Student: The target is pyridoxal kinase from Clostridium: MKPMNKIAAIHDISCYGRAALATIIPILSSMGNQVCPLPTAVLSTHTDGFGKPAIRDLSDFIYETKDHWKRLNLNFQCIYSGYLADPNQVKFVERFIEDFKEENTLVVIDPVMADNGKLYDGMSEKMIEEMRTLIKSADIITPNITEASFLLGKEYKESLNEDEIKEYLVDLGDLGPKISIITSVTSSRGNEYIDTVLYDREEKMFYTYSHKRINAFYCGTGDAFASLLIGWILRGESIEKALEKSCNFIAEAIEYSEKFDYPPNEGILLESLLYKLISK

The starting design is a 93-residue minibinder: SDHVMIRTLYAQVKTRAGNPVRVFIEFDEKGRPVKASFLPVGRKPGKLKDYFGESDEVDIEIKSSVEDLDEEEARKLLEDALGKKVTVKRLKN

The predicted pose of the binder on its target:
Amino acid sequence: MKPMNKIAAIHDISCYGRAALATIIPILSSMGNQVCPLPTAVLSTHTDGFGKPAIRDLSDFIYETKDHWKRLNLNFQCIYSGYLADPNQVKFVERFIEDFKEENTLVVIDPVMADNGKLYDGMSEKMIEEMRTLIKSADIITPNITEASFLLGKEYKESLNEDEIKEYLVDLGDLGPKISIITSVTSSRGNEYIDTVLYDREEKMFYTYSHKRINAFYCGTGDAFASLLIGWILRGESIEKALEKSCNFIAEAIEYSEKFDYPPNEGILLESLLYKLISK
Amino acid sequence: SDHVMIRTLYAQVKTRAGNPVRVFIEFDEKGRPVKASFLPVGRKPGKLKDYFGESDEVDIEIKSSVEDLDEEEARKLLEDALGKKVTVKRLKN
């Protein structure tokens, strides 16, 4: 009997601002997991709203770490990857999955590359191509609508109706992932609502979490959502319940954070809310 | 927090001519179907009527783990939406 699940988390470390490993570790540790970080880079801040950060690339280190962990015959119940700086880091994740994925290993890929119709600075169509390959190995992907469009080779549209979102999700599932999730889309219930739509390809079911729009934006909520989703799944919740609980926590965290006057690039105030994730 | 969880079943059917059509059936919290959408498979949106002949019957196979799904009400909803006879069969592993 294992004491707890181990999660290999392939992300950067932002020294300031709640994003990436700085968000992932506290969430998943509070949910009773041993988080084993593979830091792809160290940044003085995360990249949204702090100007240009100091950066130290760790690509060589993570390759050496993978080789060492392989020699130790480590195993993981989950492999989770998000932001990757270049195609070499995408290939690293592919190789890590090849080395460490077992029958019951959950692979979660956030294909971070684009938002608002545009690729992030420094990314090219080669990144899109590499992400298409990587997600073939994923059990769960969490693209935003821009990323979903680019993965599918479709031109970005500012607005998609609910049937188009479901069509995109079916098409994403055909690329490989068992579960595809598009977050933060305008609801068919009206512009005052925001939906997160999950497609389970094996069950041929969609689950939609529909929530009244909170007129606020905080950095790092994508990393928090994926972390929460993983944590609930590893606790044995159904995918539907994991979606609901994850979205509930994010919504409550945004509402709580709105009570305070501080820069949104700091992220949601996780420290005050982590106690809600500690096991009963 | 105020939210709604919505369940939608996906099925794919073929017209008599063999054209694939995607079917989405939305269910309420009691497992009753409340809405159906039909989308031809492909890049161009097509009109549903262009995919069916006058005498076509539609067979829909549904894979679902949702135990409270009402298949008979789903059939009625689909027949109302299509104007054609529909057979619904739940497939389980």

How does it sit?

Tutor: All structures and outcomes here are computed, not measured. The binder's first strand pairs with a target strand, backbone to backbone, at the target's Lys204, Phe206, Thr208 and Ser210. Its second and third strands face a largely acidic target helix carrying Glu162, Asp163, Lys166, Glu167 and Asp171.

Student: What does the first trial, L39V/P45R, do?

Tutor: Binder Leu39 rests against target Asp163, while Pro45 has no lasting target contact. The variant ranks better and becomes the running best. Val39 touches target Asp163 and Glu167, and binder Phe24 also reaches Asp163. Arg45 finds no steady partner, though its charge may suit this acidic region. Neither swap can be credited alone.

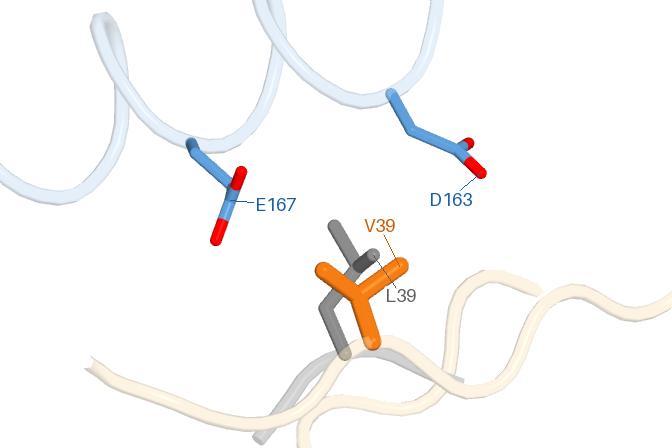
L39V beside target Asp163 and Glu167, with the old side chain gray, the new one orange and target residues blue. The close-ups each come from a single predicted structure, whose polar contacts are dashed; some don't hold up in repeat predictions, and the text doesn't count them.

Student: And Y10F/S37Y?

Tutor: Binder Tyr10 lies against target Val170, Tyr199, Lys204 and Phe206, and binder Ser37 hydrogen-bonds to target Asp163. The modelled interface deteriorates. Both replacements keep those contacts, but binder Ile6 and Phe24 lose their packing against target Thr208 and Asp163, respectively. The bulky Tyr37 may disturb the fit.

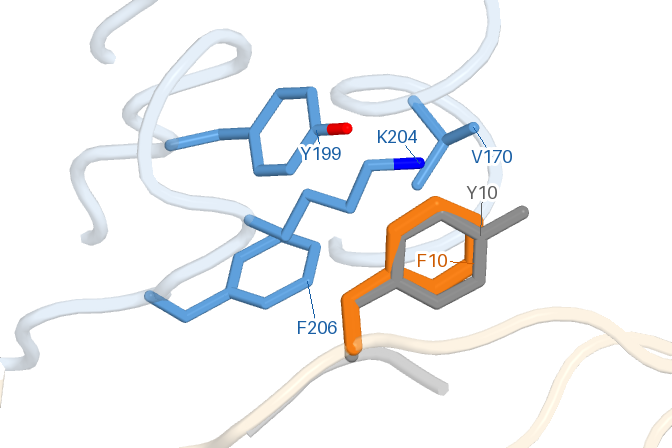
Y10F among target Val170, Tyr199, Lys204 and Phe206.

Student: What about E26D/K63E?

Tutor: Binder Glu26 sits near the like-charged target Glu162, and binder Lys63 touches target Lys204 and hydrogen-bonds to Glu202's backbone. This pair ranks worse. Glu63 trades that bond for a salt bridge to Lys204, Asp26 remains near Glu162, and binder Ile6 and Phe24 again lose packing. The bridge perhaps cannot cover these losses.

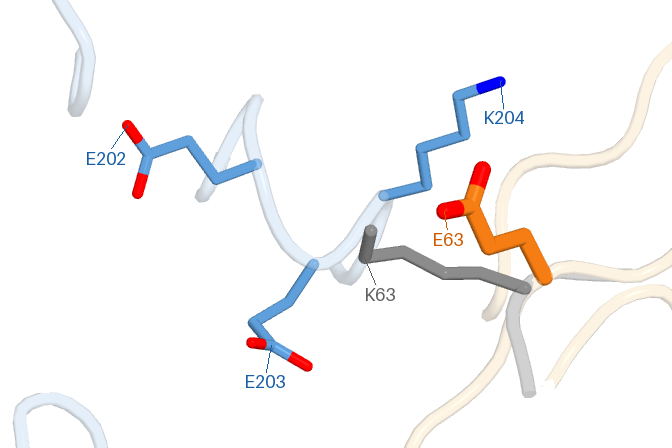
K63E near target Glu202, Glu203 and Lys204.

Student: How does R7T/F24E fare?

Tutor: Binder Arg7 lies along target Met205 and Tyr207 and forms a salt bridge with Glu240. Binder Phe24 covers target Asp163, Lys166 and Phe206. The variant is expected to be a much weaker binder. Thr7 keeps Tyr207 but loses Met205 and only hydrogen-bonds to Glu240. Glu24 pairs with Lys166 but leaves Phe206 and puts negative charge beside Asp163. Lost nonpolar contact and charge repulsion probably both contribute.

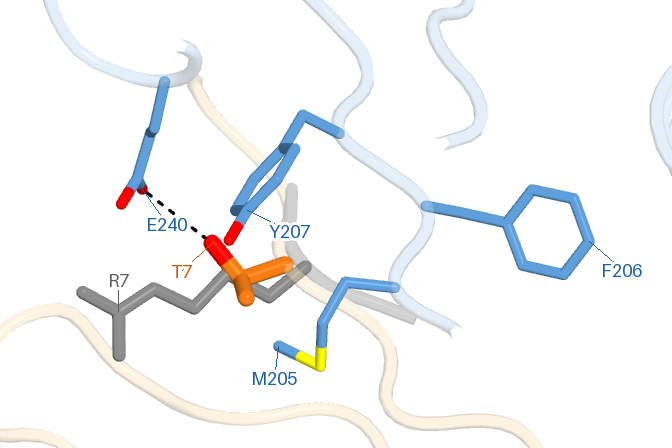
R7T with target Met205, Phe206, Tyr207 and Glu240.

Student: What happens with L9F/Y10W?

Tutor: Binder Leu9 touches target Met205, and binder Tyr10 occupies the patch around target Val170 and Phe206. The change is predicted to be deleterious. Phe9 adds contact with target Lys204, and Trp10 a hydrogen bond to target Tyr199. However, binder Ile6 and Phe24 lose packing, and Ser65 loses its hydrogen bond to target Glu203, suggesting that the larger rings shift the binder.

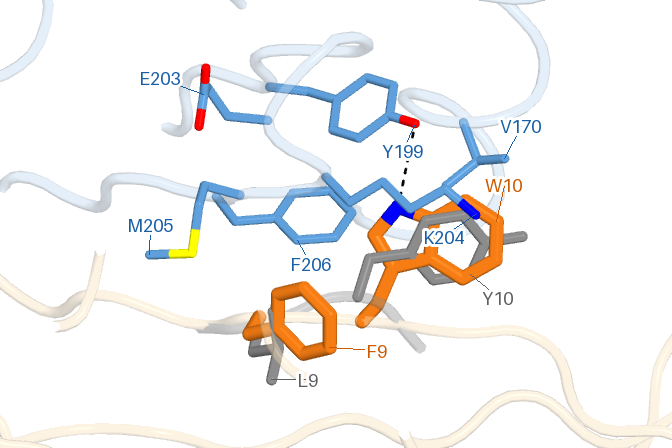
L9F/Y10W with target Val170, Tyr199, Lys204, Met205 and Phe206.

Student: And T8W/R22Y?

Tutor: Binder Thr8 nestles against target Lys166 and Phe206. Binder Arg22 touches target Val170 and forms salt bridges with Glu167 and Asp171. The result ranks far worse. Trp8 keeps the old contacts and adds target Glu162, while Tyr22 touches Glu167 and Val170 and hydrogen-bonds to Asp171. Losing the salt bridges is a plausible cost, though tryptophan's bulk may also matter.

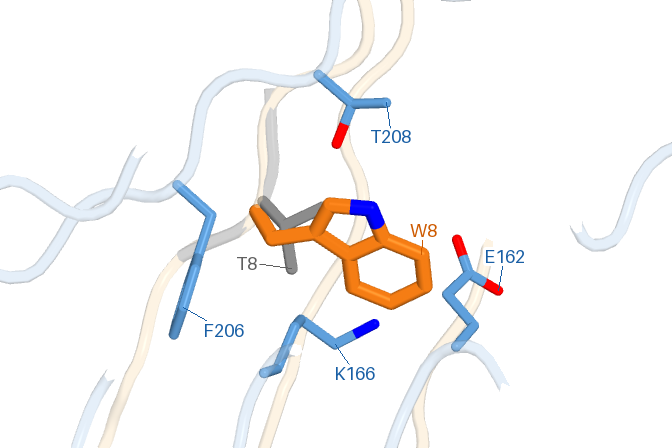
T8W beside target Glu162, Lys166, Phe206 and Thr208.

Student: What of D2Y/K35R?

Tutor: Binder Asp2 only grazes target Ser210, His211 and Lys212, and binder Lys35 pairs with target Glu162. These swaps are predicted to be neutral and are not kept. Tyr2 remains peripheral, and Arg35 preserves the salt bridge while approaching the positive target Lys166. The chemistry seems little changed overall.

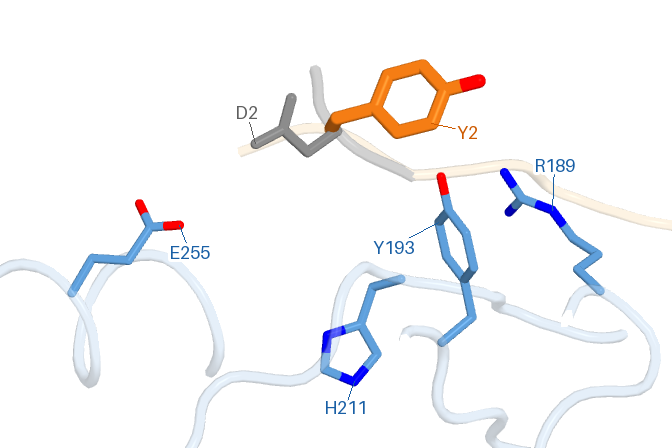
D2Y with target Arg189, Tyr193, His211 and Glu255.

Student: How about T8I/F24M?

Tutor: Binder Thr8 and Phe24 both contact target Lys166 and Phe206, with Phe24 also touching target Asp163. The modelled interface deteriorates sharply. Ile8 retains only Phe206, and Met24 only Lys166. Binder Tyr10 and Arg22 lose contacts too, so the original pair probably supports a wider cluster.

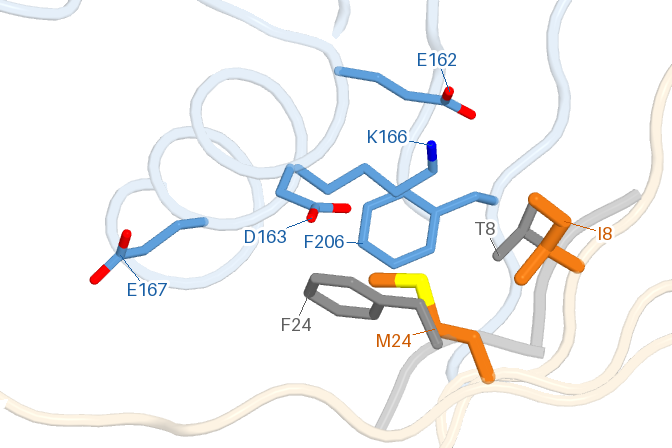
T8I/F24M facing target Glu162, Asp163, Lys166, Glu167 and Phe206.

Student: And R7T/R22E?

Tutor: These binder arginines pair with target acids, Arg7 with Glu240 and Arg22 with Glu167 and Asp171. A much weaker binder is expected. Thr7 again offers a hydrogen bond in place of a salt bridge, and Glu22 holds no stable contact, plausibly repelled by the acidic helix.

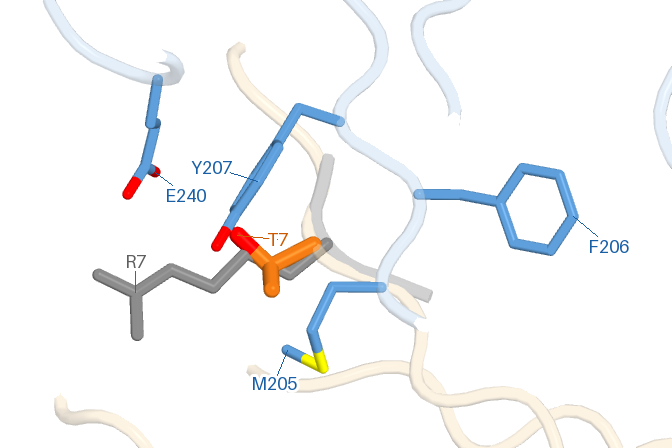
R7T near target Met205, Phe206, Tyr207 and Glu240.

Student: What does I6P/F24L do?

Tutor: Binder Ile6 touches target Thr208 and shares a backbone hydrogen bond with it, while binder Phe24 covers target Asp163, Lys166 and Phe206. This trial ranks far worse. The binder cannot be placed reliably, so its new contacts are unknown. Proline lacks a backbone amide hydrogen and may break the strand pairing, but losing the aromatic ring could also contribute.

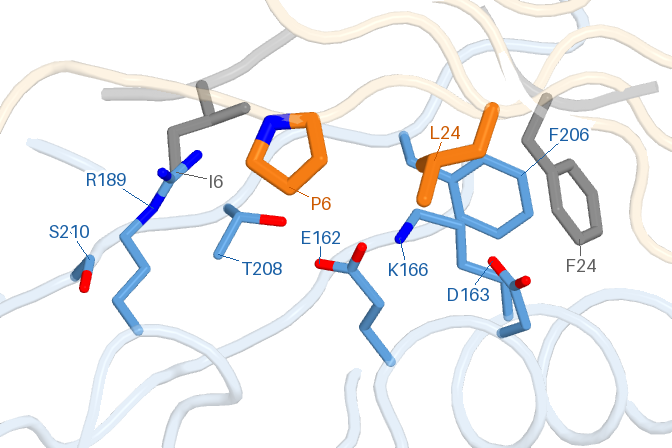
I6P/F24L laid onto the earlier design's pose, with target Asp163, Lys166, Phe206 and Thr208.

Student: And V4M/E26L?

Tutor: Binder Val4 makes a backbone hydrogen bond with target Ser210, and binder Glu26 lies near target Glu162. The ranking is about the same, so the running best stays. Met4 keeps the bond and reaches target Arg189, while Leu26 has no consistent contact. Removing the like-charge pairing brings no evident gain, suggesting it costs little.

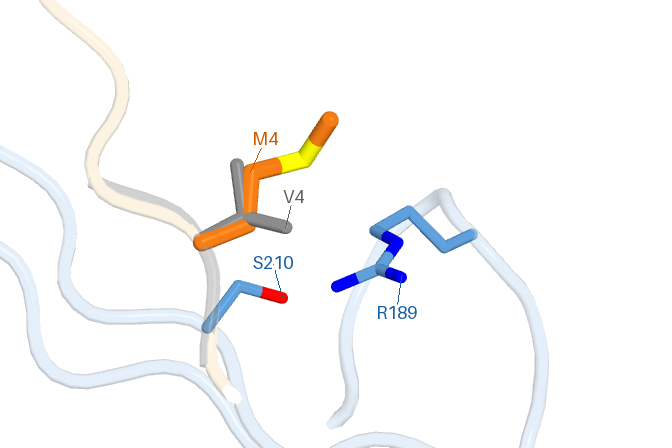
V4M beside target Arg189 and Ser210.

Student: What about D2S/F52E?

Tutor: Binder Asp2 brushes the target around His211, and binder Phe52 has no lasting target contact. The modelled interface improves greatly, and this becomes the running best. Ser2 still only skims the target, and Glu52 finds no steady partner. Elsewhere, binder Arg45 takes over the salt bridge to target Glu167 from Arg22, and binder Phe24 also touches Glu167. Binder Lys35 loses its bridge and Ile6 its packing. These contacts do not readily explain so large a gain.

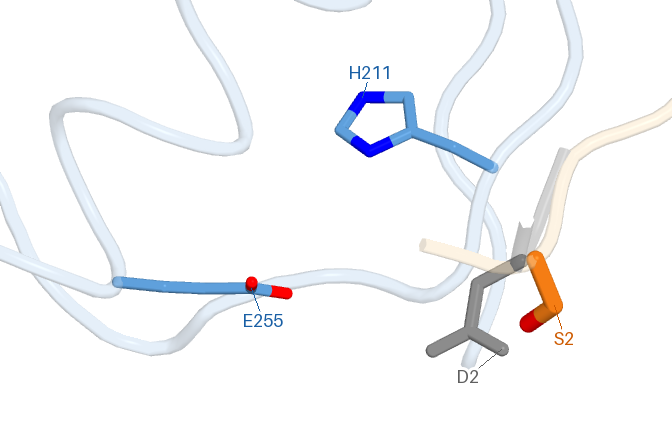
D2S with target His211 and Glu255.

Student: How does I6E/L9F fare?

Tutor: Binder Ile6 now holds target Thr208 through the backbone alone, and binder Leu9 touches target Met205. The pair is predicted to be strongly deleterious. Glu6 keeps the backbone bond and bridges to target Arg189, but approaches target Glu162. Phe9 gains packing against target Lys204 as binder Tyr10 loses it. Repulsion and crowding are both possible causes.

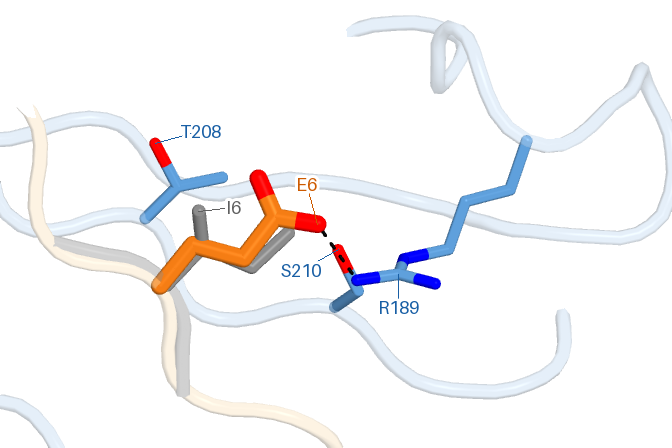
I6E near target Arg189, Thr208 and Ser210.

Student: And S2V/R22T?

Tutor: Binder Ser2 skims target His211 and Lys212, while binder Arg22 touches target Val170 and pairs with Asp171. This variant ranks far worse. Val2 is just as peripheral, and Thr22 loses steady contact, despite gains elsewhere. The missing arginine is the likelier cause, though no trial isolates it.

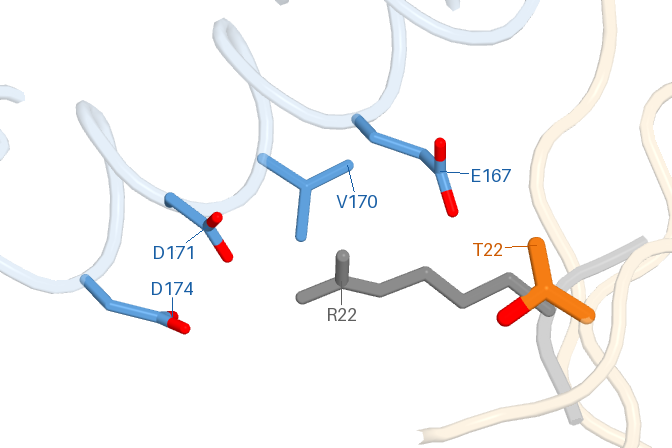
R22T facing target Glu167, Val170, Asp171 and Asp174.

Student: Which design is best overall?

Tutor: The one carrying D2S/L39V/P45R/F52E, which ranks far better than the start and has a confidently predicted interface: SSHVMIRTLYAQVKTRAGNPVRVFIEFDEKGRPVKASFVPVGRKRGKLKDYEGESDEVDIEIKSSVEDLDEEEARKLLEDALGKKVTVKRLKN

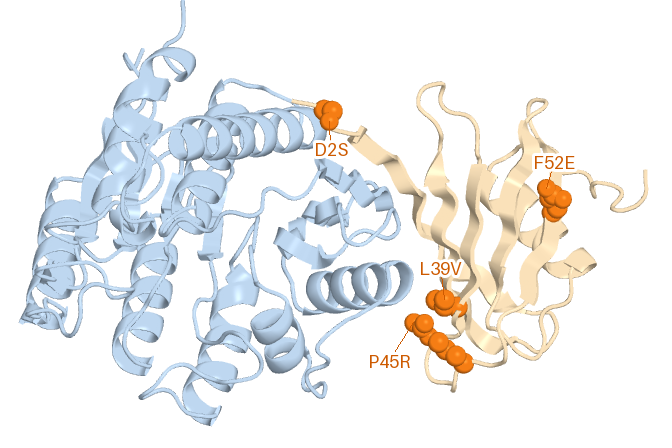
The whole final complex, with the target pale blue, the binder pale orange and side chains that differ from the start as orange spheres.

Student: What does this target want from a binder?

Tutor: The predictions favor an intact paired strand, with backbone bonds from binder positions 4, 6, 8 and 10. They favor a compact Thr8 and aromatic Tyr10 and Phe24 around target Phe206. They also favor long, positive binder side chains facing target acids: Arg7 at Glu240, Arg22 at Asp171 and Arg45 at Glu167, which the small, nonpolar Val39 also touches. Binder His3 and Met5 contact target Tyr209 and Glu244, but no trial tests them.

The predictions disfavor variants that remove Arg7, Arg22 or Phe24, put proline or glutamate at position 6, or enlarge positions 8 to 10, even when new contacts appear. Because the swaps come in pairs, each single-position preference remains an inference.